# A nanobody interface on a putative aspartyl protease

An aspartate on one of the target's helices, facing both a tyrosine and an arginine of the starting nanobody, was the most distinctive residue of the site. The target was a putative aspartyl protease from Armatimonas, possibly a single domain of it. All structures and binding outcomes here were predicted by computer, and none was measured.

Target: MTALRLESGLLFVSLKLRFAGREEMVYGALLDTGSASTVITAHVADRLGIEPASTDSLRRLQGIGGAEWVYTKQIESLQVGLLFLNLPEIEVSGSDYGFGIEAILGTDFLLSVGAVLDLRNLTISAL

Starting nanobody: DVQLQASGGGSVQAGGSLRLSCVASQNISGMIYLGWYRQVPGSQRERVALIFVDYIAYAGSVEGRFTISRDNAKNSIYLQMNNLKPEDSAVYYCRAWGSSAYWGQGTQVTVSS

This is the structural model for those sequences.
């Protein structure tokens, strides 16, 4: 059971990412059930040494505020407390999402790990 | 099918300036990851400047001295290099990535004391 943080009406969680033998903690991850994909910012990618390669794909994310271009990356792991995915595909965005947002945790992760969100107690867990 | 032509290298005294240009043979408006890299013989290629959508970053060794920019109308990427140091001597390569990935052929920069 891992705590969610509520700031200005938005839910945040801490992510641990691994890529190419590097590990980073991301504290400014927005929990977003309205996002189909999990996205990290370019600043987080730089800390992990992530750059696009020929095997990665360009994608267009369409949202209420307009279109956004990202590239895909398979990383070694993505973790929220005890919730863990091995070799997930995430997306990397060059967009600035506003102060404090470094990543977006989407339903690709939440559904894959069988997450339970308790908005009364502000926790994320698995059944 | 897209070719990147890098130019603007040359020899300069320490403290001087150079402006590198990278001209694409086709429209680059769809290239979302644009950068300048440099390499000295025997070393790995180092990223010195990046434009990735809204994100602009520089290597610590060049921050405050180098400025990357793009001009979509001219299909060009630029690197303005000020206050050059001998350790900036290298072959400089431009890069563009989007639906495909491309590298320029490189342009030599030599900075003497």
């Amino acid at each position: 059971m891992t705590a969610l943080r509520l700031e200005s009406g938005l839910l945040f969680v801490s992510l641990k990412l691994r890529f190419a033998g590097r590990e980073e903690m991301v504290y400014g991850a927005l929990l977003d059930t309205g996002s189909a994909s999990t996205v990290i910012t370019a600043h987080v990618a730089d800390r992990l040494g992530i750059e696009p390669a020929s095997t990665d794909s360009l994608r267009r994310l369409q949202g209420i505020g307009g279109a956004e271009w990202v590239y895909t990356k398979q990383i070694e792991s993505l973790q929220v407390g005890l919730l863990f995915l091995n070799l997930p595909e995430i997306e990397v965005s060059g967009s600035d999402y506003g102060f404090g947002i470094e990543a977006i945790l989407g339903t690709d992760f939440l559904l894959s790990v069988g997450a339970v969100l308790d908005l009364r107690n502000l926790t994320i867990s698995a059944l | 099918d897209v070719q990147l032509q890098a130019s603007g290298g040359g020899s300069v005294q320490a403290g001087g300036s150079l402006r590198l240009s990278c001209v694409a043979s086709q429209n680059i408006s769809g290239m979302i990851y644009l950068g300048w890299y440099r390499q000295v013989p025997g070393s790995q290629r180092e990223r010195v400047a990046l434009i990735f959508v809204d994100y602009i970053a520089y290597a610590g060794s060049v921050e405050g001295r180098f400025t990357i920019s793009r001009d979509n109308a001219k299909n060009s990427i630029y690197l303005q290099m000020n206050n050059l140091k001998p350790e900036d001597s290298a072959v400089y390569y431009c890069r563009a990535w989007g639906s495909s990935a491309y590298w320029g052929q490189g342009t030599q920069v030599t900075v003497s004391s």

Numbering runs sequentially along each chain and follows no antibody scheme. The aspartate, target D46, lay near an acidic loop residue, E51, and strands bearing L58, W69 and Y71. Each variant was built on and compared with the reference, the best design up to that point. All substitutions were in the binder.

## CDR1 and CDR2 across the helix and strands

The first variant combined G30R in CDR1 with Y55V in CDR2. Binder G30 had grazed target L58, while Y55 had rested against target A42, H43, D46 and G94, hydrogen-bonding to D46 and, backbone to backbone, to G94. The variant scored far below the reference. The arginine found no stable partner, and the valine kept only A42 and H43. The lost hydrogen bonds were a plausible cause, although the substitutions were not separated.

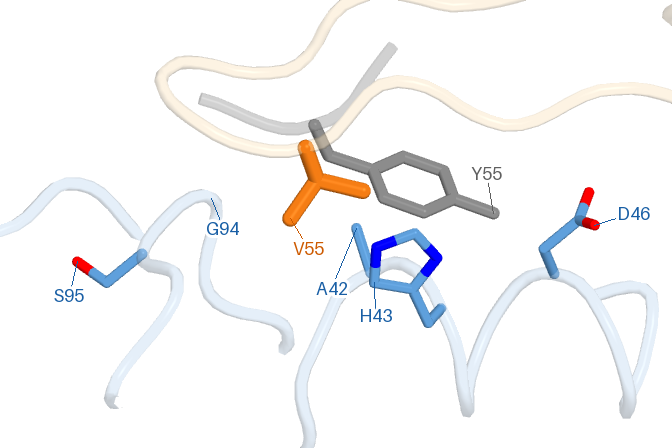
Y55V beside target A42, H43, D46 and G94, with the old side chain in gray, the new one in orange and target residues in blue. These views use one predicted model apiece and draw its polar contacts as dashes; a bond that most other predictions lack is treated as absent in the text.

F52L and D54T both altered CDR2. Binder F52 had lain against target A42, Y71 and V92 through G94, and D54 had shared a backbone hydrogen bond with G94. Together they were predicted to be harmful. Leucine retained only Y71 and G94, and threonine lacked the hydrogen bond. Either the smaller hydrophobic surface or the lost bond could have been responsible.

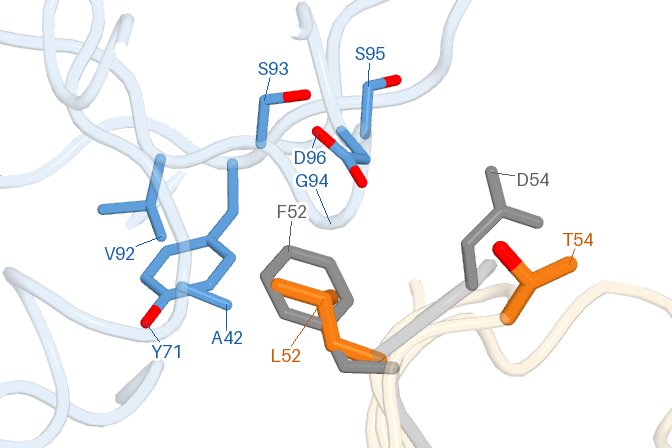
F52L and D54T near target A42, Y71 and V92 through D96.

I32L changed a CDR1 residue that sat against target L58 and W69. It ranked higher and became the reference. Leucine kept the same partners, while binder F52 exchanged target A42 for V70. Moving the side-chain branch outward may have improved the fit, but the contacts offered no clear explanation.

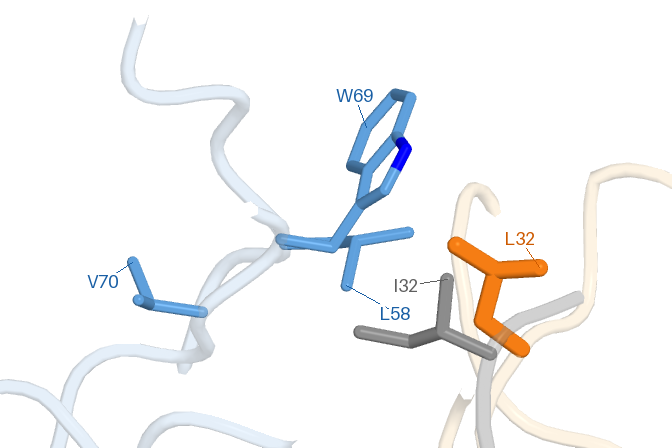
I32L with target L58, W69 and V70.

## The aromatic side chains

The next variant paired F52L with Y55N, replacing the ring on target V70, Y71 and V92 through G94 and the tyrosine bonded to target D46. It ranked far lower. No reliable binding arrangement emerged, so new contacts could not be assigned. Removing both CDR2 rings probably cost too much packing.

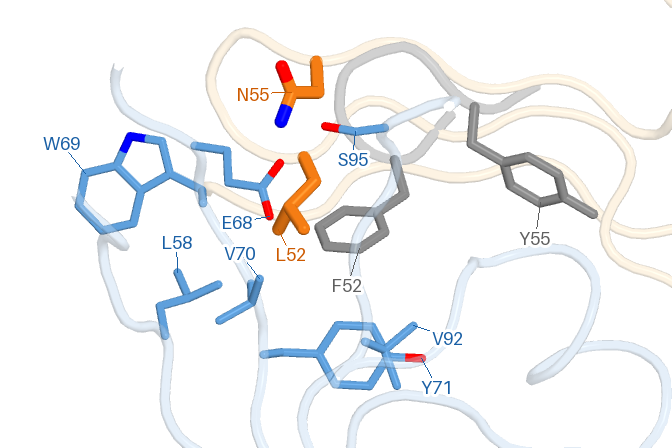
F52L and Y55N with target L58, E68 through Y71, V92 and S95.

Y55F removed only the hydroxyl from the binder tyrosine that contacted target A42, H43, D46 and G94. The score fell far below that of the reference. Phenylalanine still met A42, H43 and D46, but the hydrogen bond to D46 and the G94 contact were gone. This suggested that a ring alone was insufficient, and that the target carboxylate favored a hydrogen-bond donor.

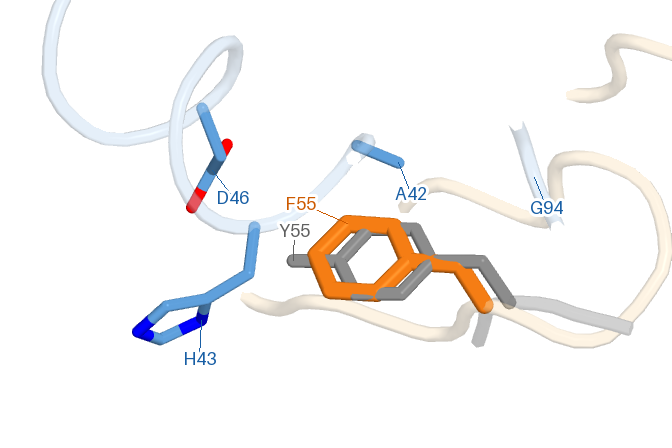
Y55F facing target A42, H43, D46 and G94.

F52H was combined with W97S in CDR3. Binder F52 had covered the strand surface around target Y71, and W97 had spanned target P52, D56, S57, L58 and Y71. The pair was predicted to be very harmful, and the binder's placement became uncertain. Smaller, more polar residues presumably covered this surface poorly, though their individual effects were unresolved.

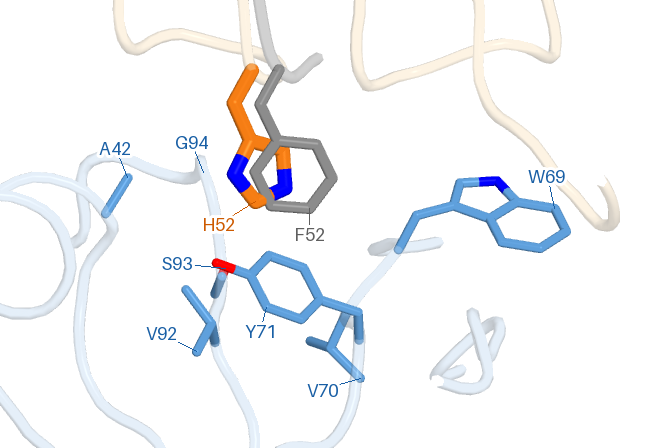
F52H near target A42, W69 through Y71 and V92 through G94.

Y33G and Y55M replaced two tyrosines. In CDR1, binder Y33 had hydrogen-bonded to target E51 and leaned on P52 and Y71, while Y55 had bonded to target D46. This variant ranked much lower, with no dependable model of the complex. Neither new side chain could donate a hydrogen bond to a carboxylate, which may have contributed alongside the loss of both rings.

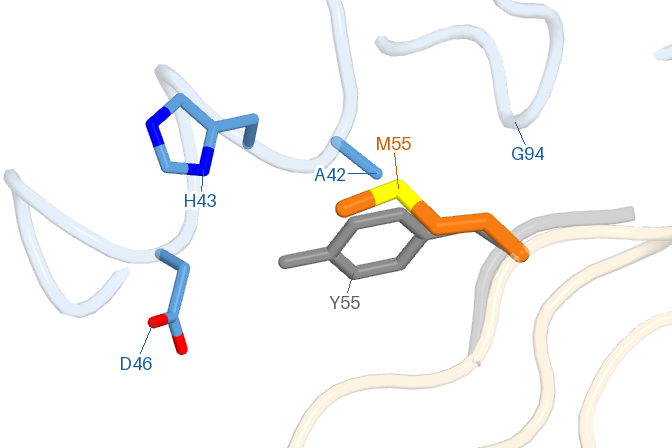
Y55M with target A42, H43, D46 and G94.

Y55L placed an aliphatic side chain where the tyrosine had met the target helix and bonded to D46. It scored far below the reference. The binding geometry could not be established, but the result was consistent with a need for more than hydrophobic bulk at this position.

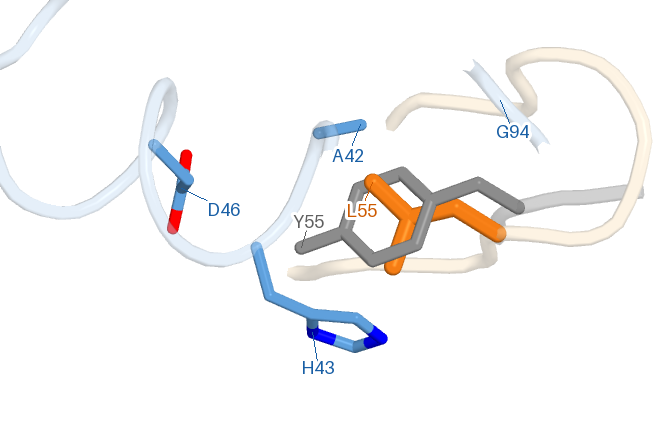
Y55L alongside target A42, H43, D46 and G94.

## Around target L58

G30N added a small polar side chain to the CDR1 glycine that brushed target L58. The substitution was predicted to be harmless, with no clear benefit, and was not retained. Asparagine made the same marginal contact, suggesting that this peripheral position had room for it.

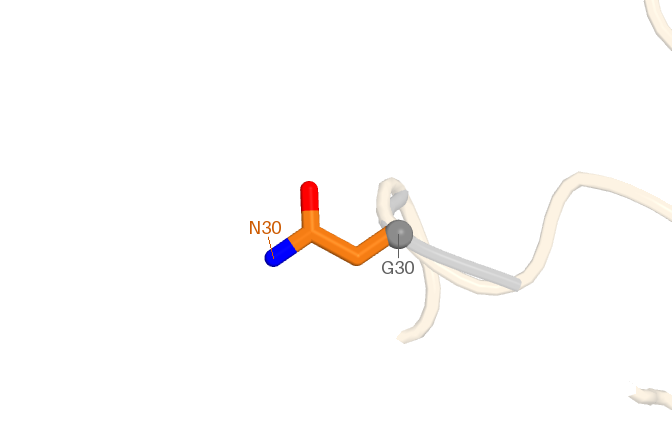
G30N, with no target residue close enough to be drawn.

L32N put an amide in place of the binder leucine lying on target L58 and W69. The variant ranked lower. Asparagine kept W69 but lost L58, and neighboring binder Y33 lost its contact with target Y71 and its hydrogen bond to E51. A polar group was probably a poor match for this hydrophobic patch.

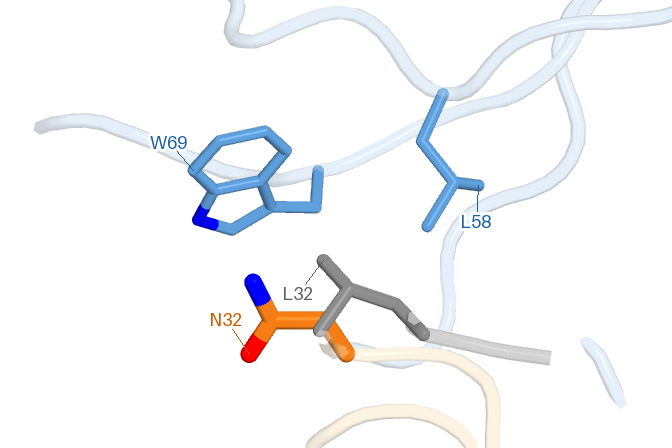
N32 from the L32N substitution next to target L58 and W69.

G98L enlarged a CDR3 glycine that had only skimmed target L58. It was predicted to be strongly harmful. The new leucine remained at the fringe of L58, while binder L32 lost its own contact with that residue. The added bulk may have crowded its neighbors or disfavored a loop shape that glycine allowed.

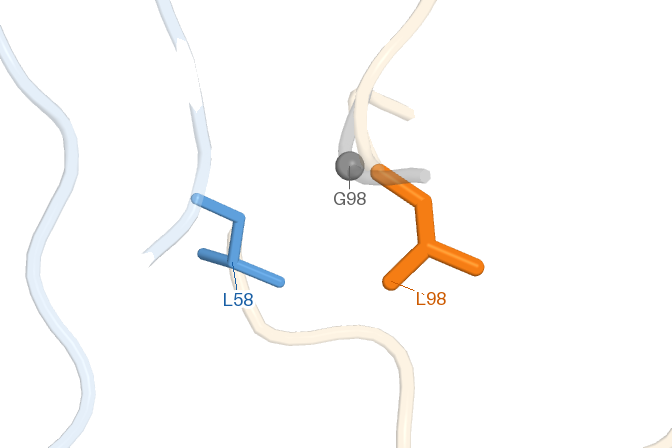
G98L beside target L58.

## The CDR loops and their margins

A57G in CDR2 was paired with S99G in CDR3. Binder A57 had made only glancing contact with target D46, and S99 had no persistent partner. This variant scored above the reference and replaced it, so both glycines were carried forward with L32. Binder G57 still grazed D46, G99 lightly touched target S54 and D56, and F52 gained target L58 while losing V92. Other contacts also disappeared, including the hydrogen bond from binder Y33 to target E51. Greater backbone freedom may have helped the loops settle, but the contacts did not explain the gain, and neither glycine was tested alone.

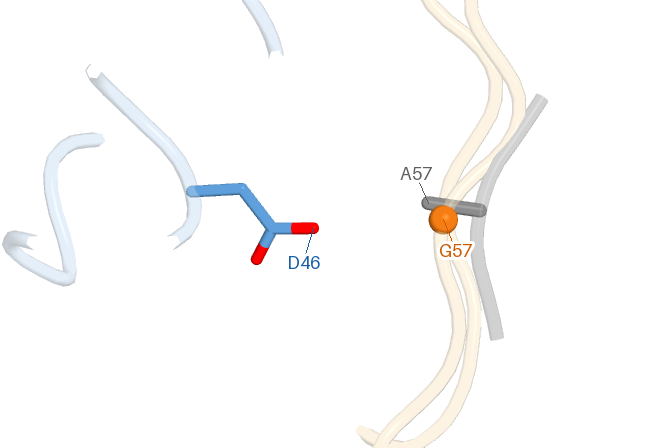
A57G near target D46.

D54L and R95G were introduced together. Binder D54 was by then only loosely in touch with target G94, whereas R95 in CDR3 hydrogen-bonded to the backbone of target P52. The combination ranked lower. Leucine formed a backbone hydrogen bond with G94, but glycine made no lasting contact. Losing the arginine's bond and its positive charge near target E51 may have outweighed that addition, although D54L could also have contributed.

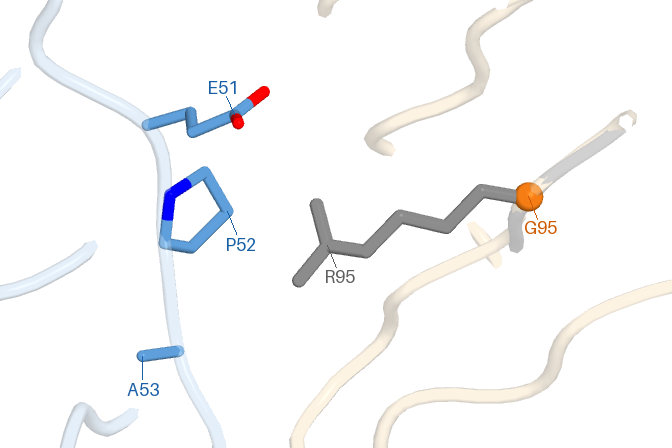
R95G with target E51, P52 and A53.

G30N was then combined with L32M, changing the binder glycine at the edge of target L58 and the leucine on L58 and W69. The variant scored about level with the reference, which was kept. Asparagine stayed peripheral and methionine retained both partners, suggesting that the patch accepted another hydrophobic side chain of similar size.

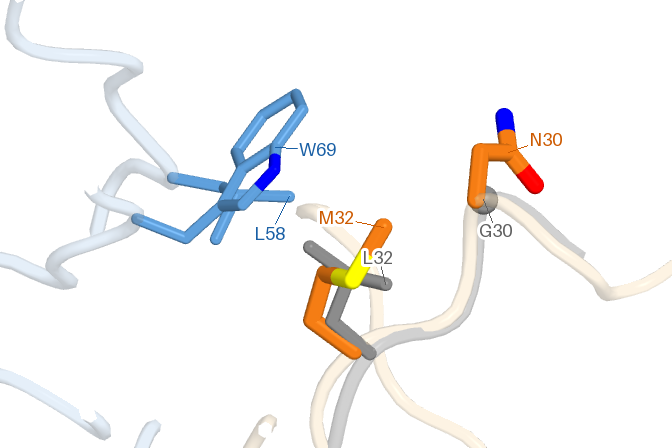
L32M and G30N with target L58 and W69.

W97K replaced the binder tryptophan that stretched across target P52, D56, S57, L58 and Y71 and hydrogen-bonded to the A53 backbone. It ranked far lower. Lysine lay along target P52, A53 and S54 and bonded to the backbones of S54 and D56, but did not reach L58 or Y71. These polar bonds apparently could not replace the broad packing of the indole ring.

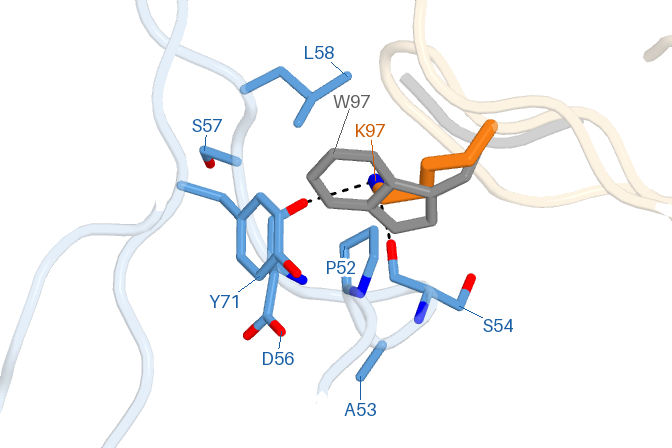
W97K among target P52, A53, S54, D56, S57, L58 and Y71.

Y55N, this time alone, shortened the binder residue that rested on target A42, H43 and D46 and hydrogen-bonded to D46. The prediction was that it was very harmful. Asparagine touched only A42. Although its amide can donate hydrogen bonds, it was probably too short to reach the carboxylate or cover the helix.

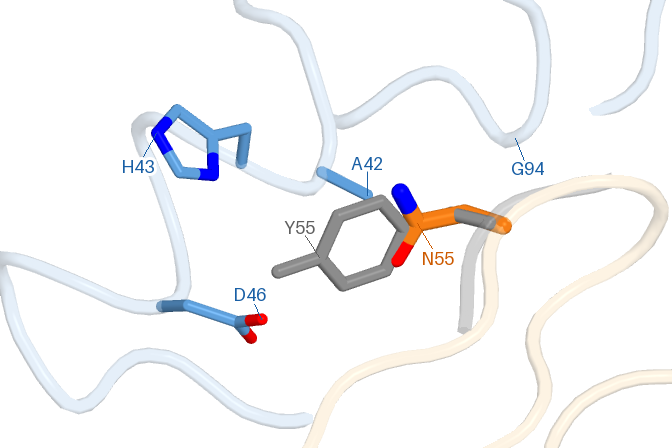
Y55N facing target A42, H43, D46 and G94.

## The complete interface

The best design carried I32L, A57G and S99G. It ranked far higher than the starting nanobody, and its interface was predicted with confidence.

Final nanobody: DVQLQASGGGSVQAGGSLRLSCVASQNISGMLYLGWYRQVPGSQRERVALIFVDYIGYAGSVEGRFTISRDNAKNSIYLQMNNLKPEDSAVYYCRAWGGSAYWGQGTQVTVSS

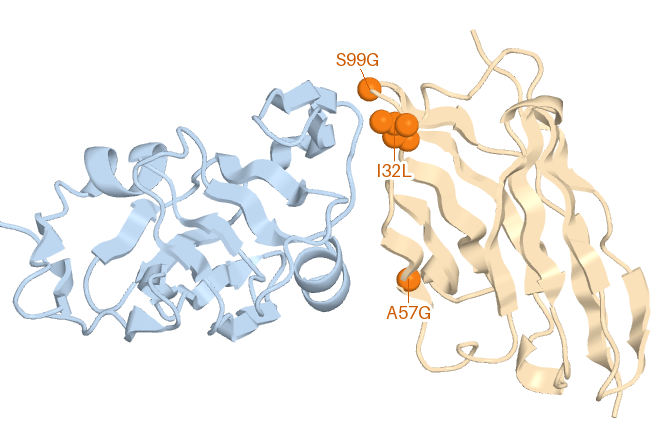
The whole final complex, with the target in pale blue, the binder in pale orange and side chains that differ from the start as orange spheres.

The predictions favored tyrosine at binder position 55, combining a ring against the target helix with a hydroxyl that reached D46, and tryptophan at 97, spanning target P52, L58 and Y71. Position 32 suited leucine or, apparently, methionine against target L58 and W69. Binder F52, Y33 and R95 appeared worth keeping, although they were changed only in pairs with other residues. Framework residues Y37, hydrogen-bonded to target E51, and R47, salt-bridged to D46 and E51, complemented the acidic part of the site but were never varied.

At the margins, the predictions favored glycines at binder positions 57 and 99 as a pair and tolerated asparagine at 30. They argued against losing the ring or hydroxyl at 55, trading the indole at 97 for a charged chain, placing a polar amide at 32, or adding a bulky side chain at 98.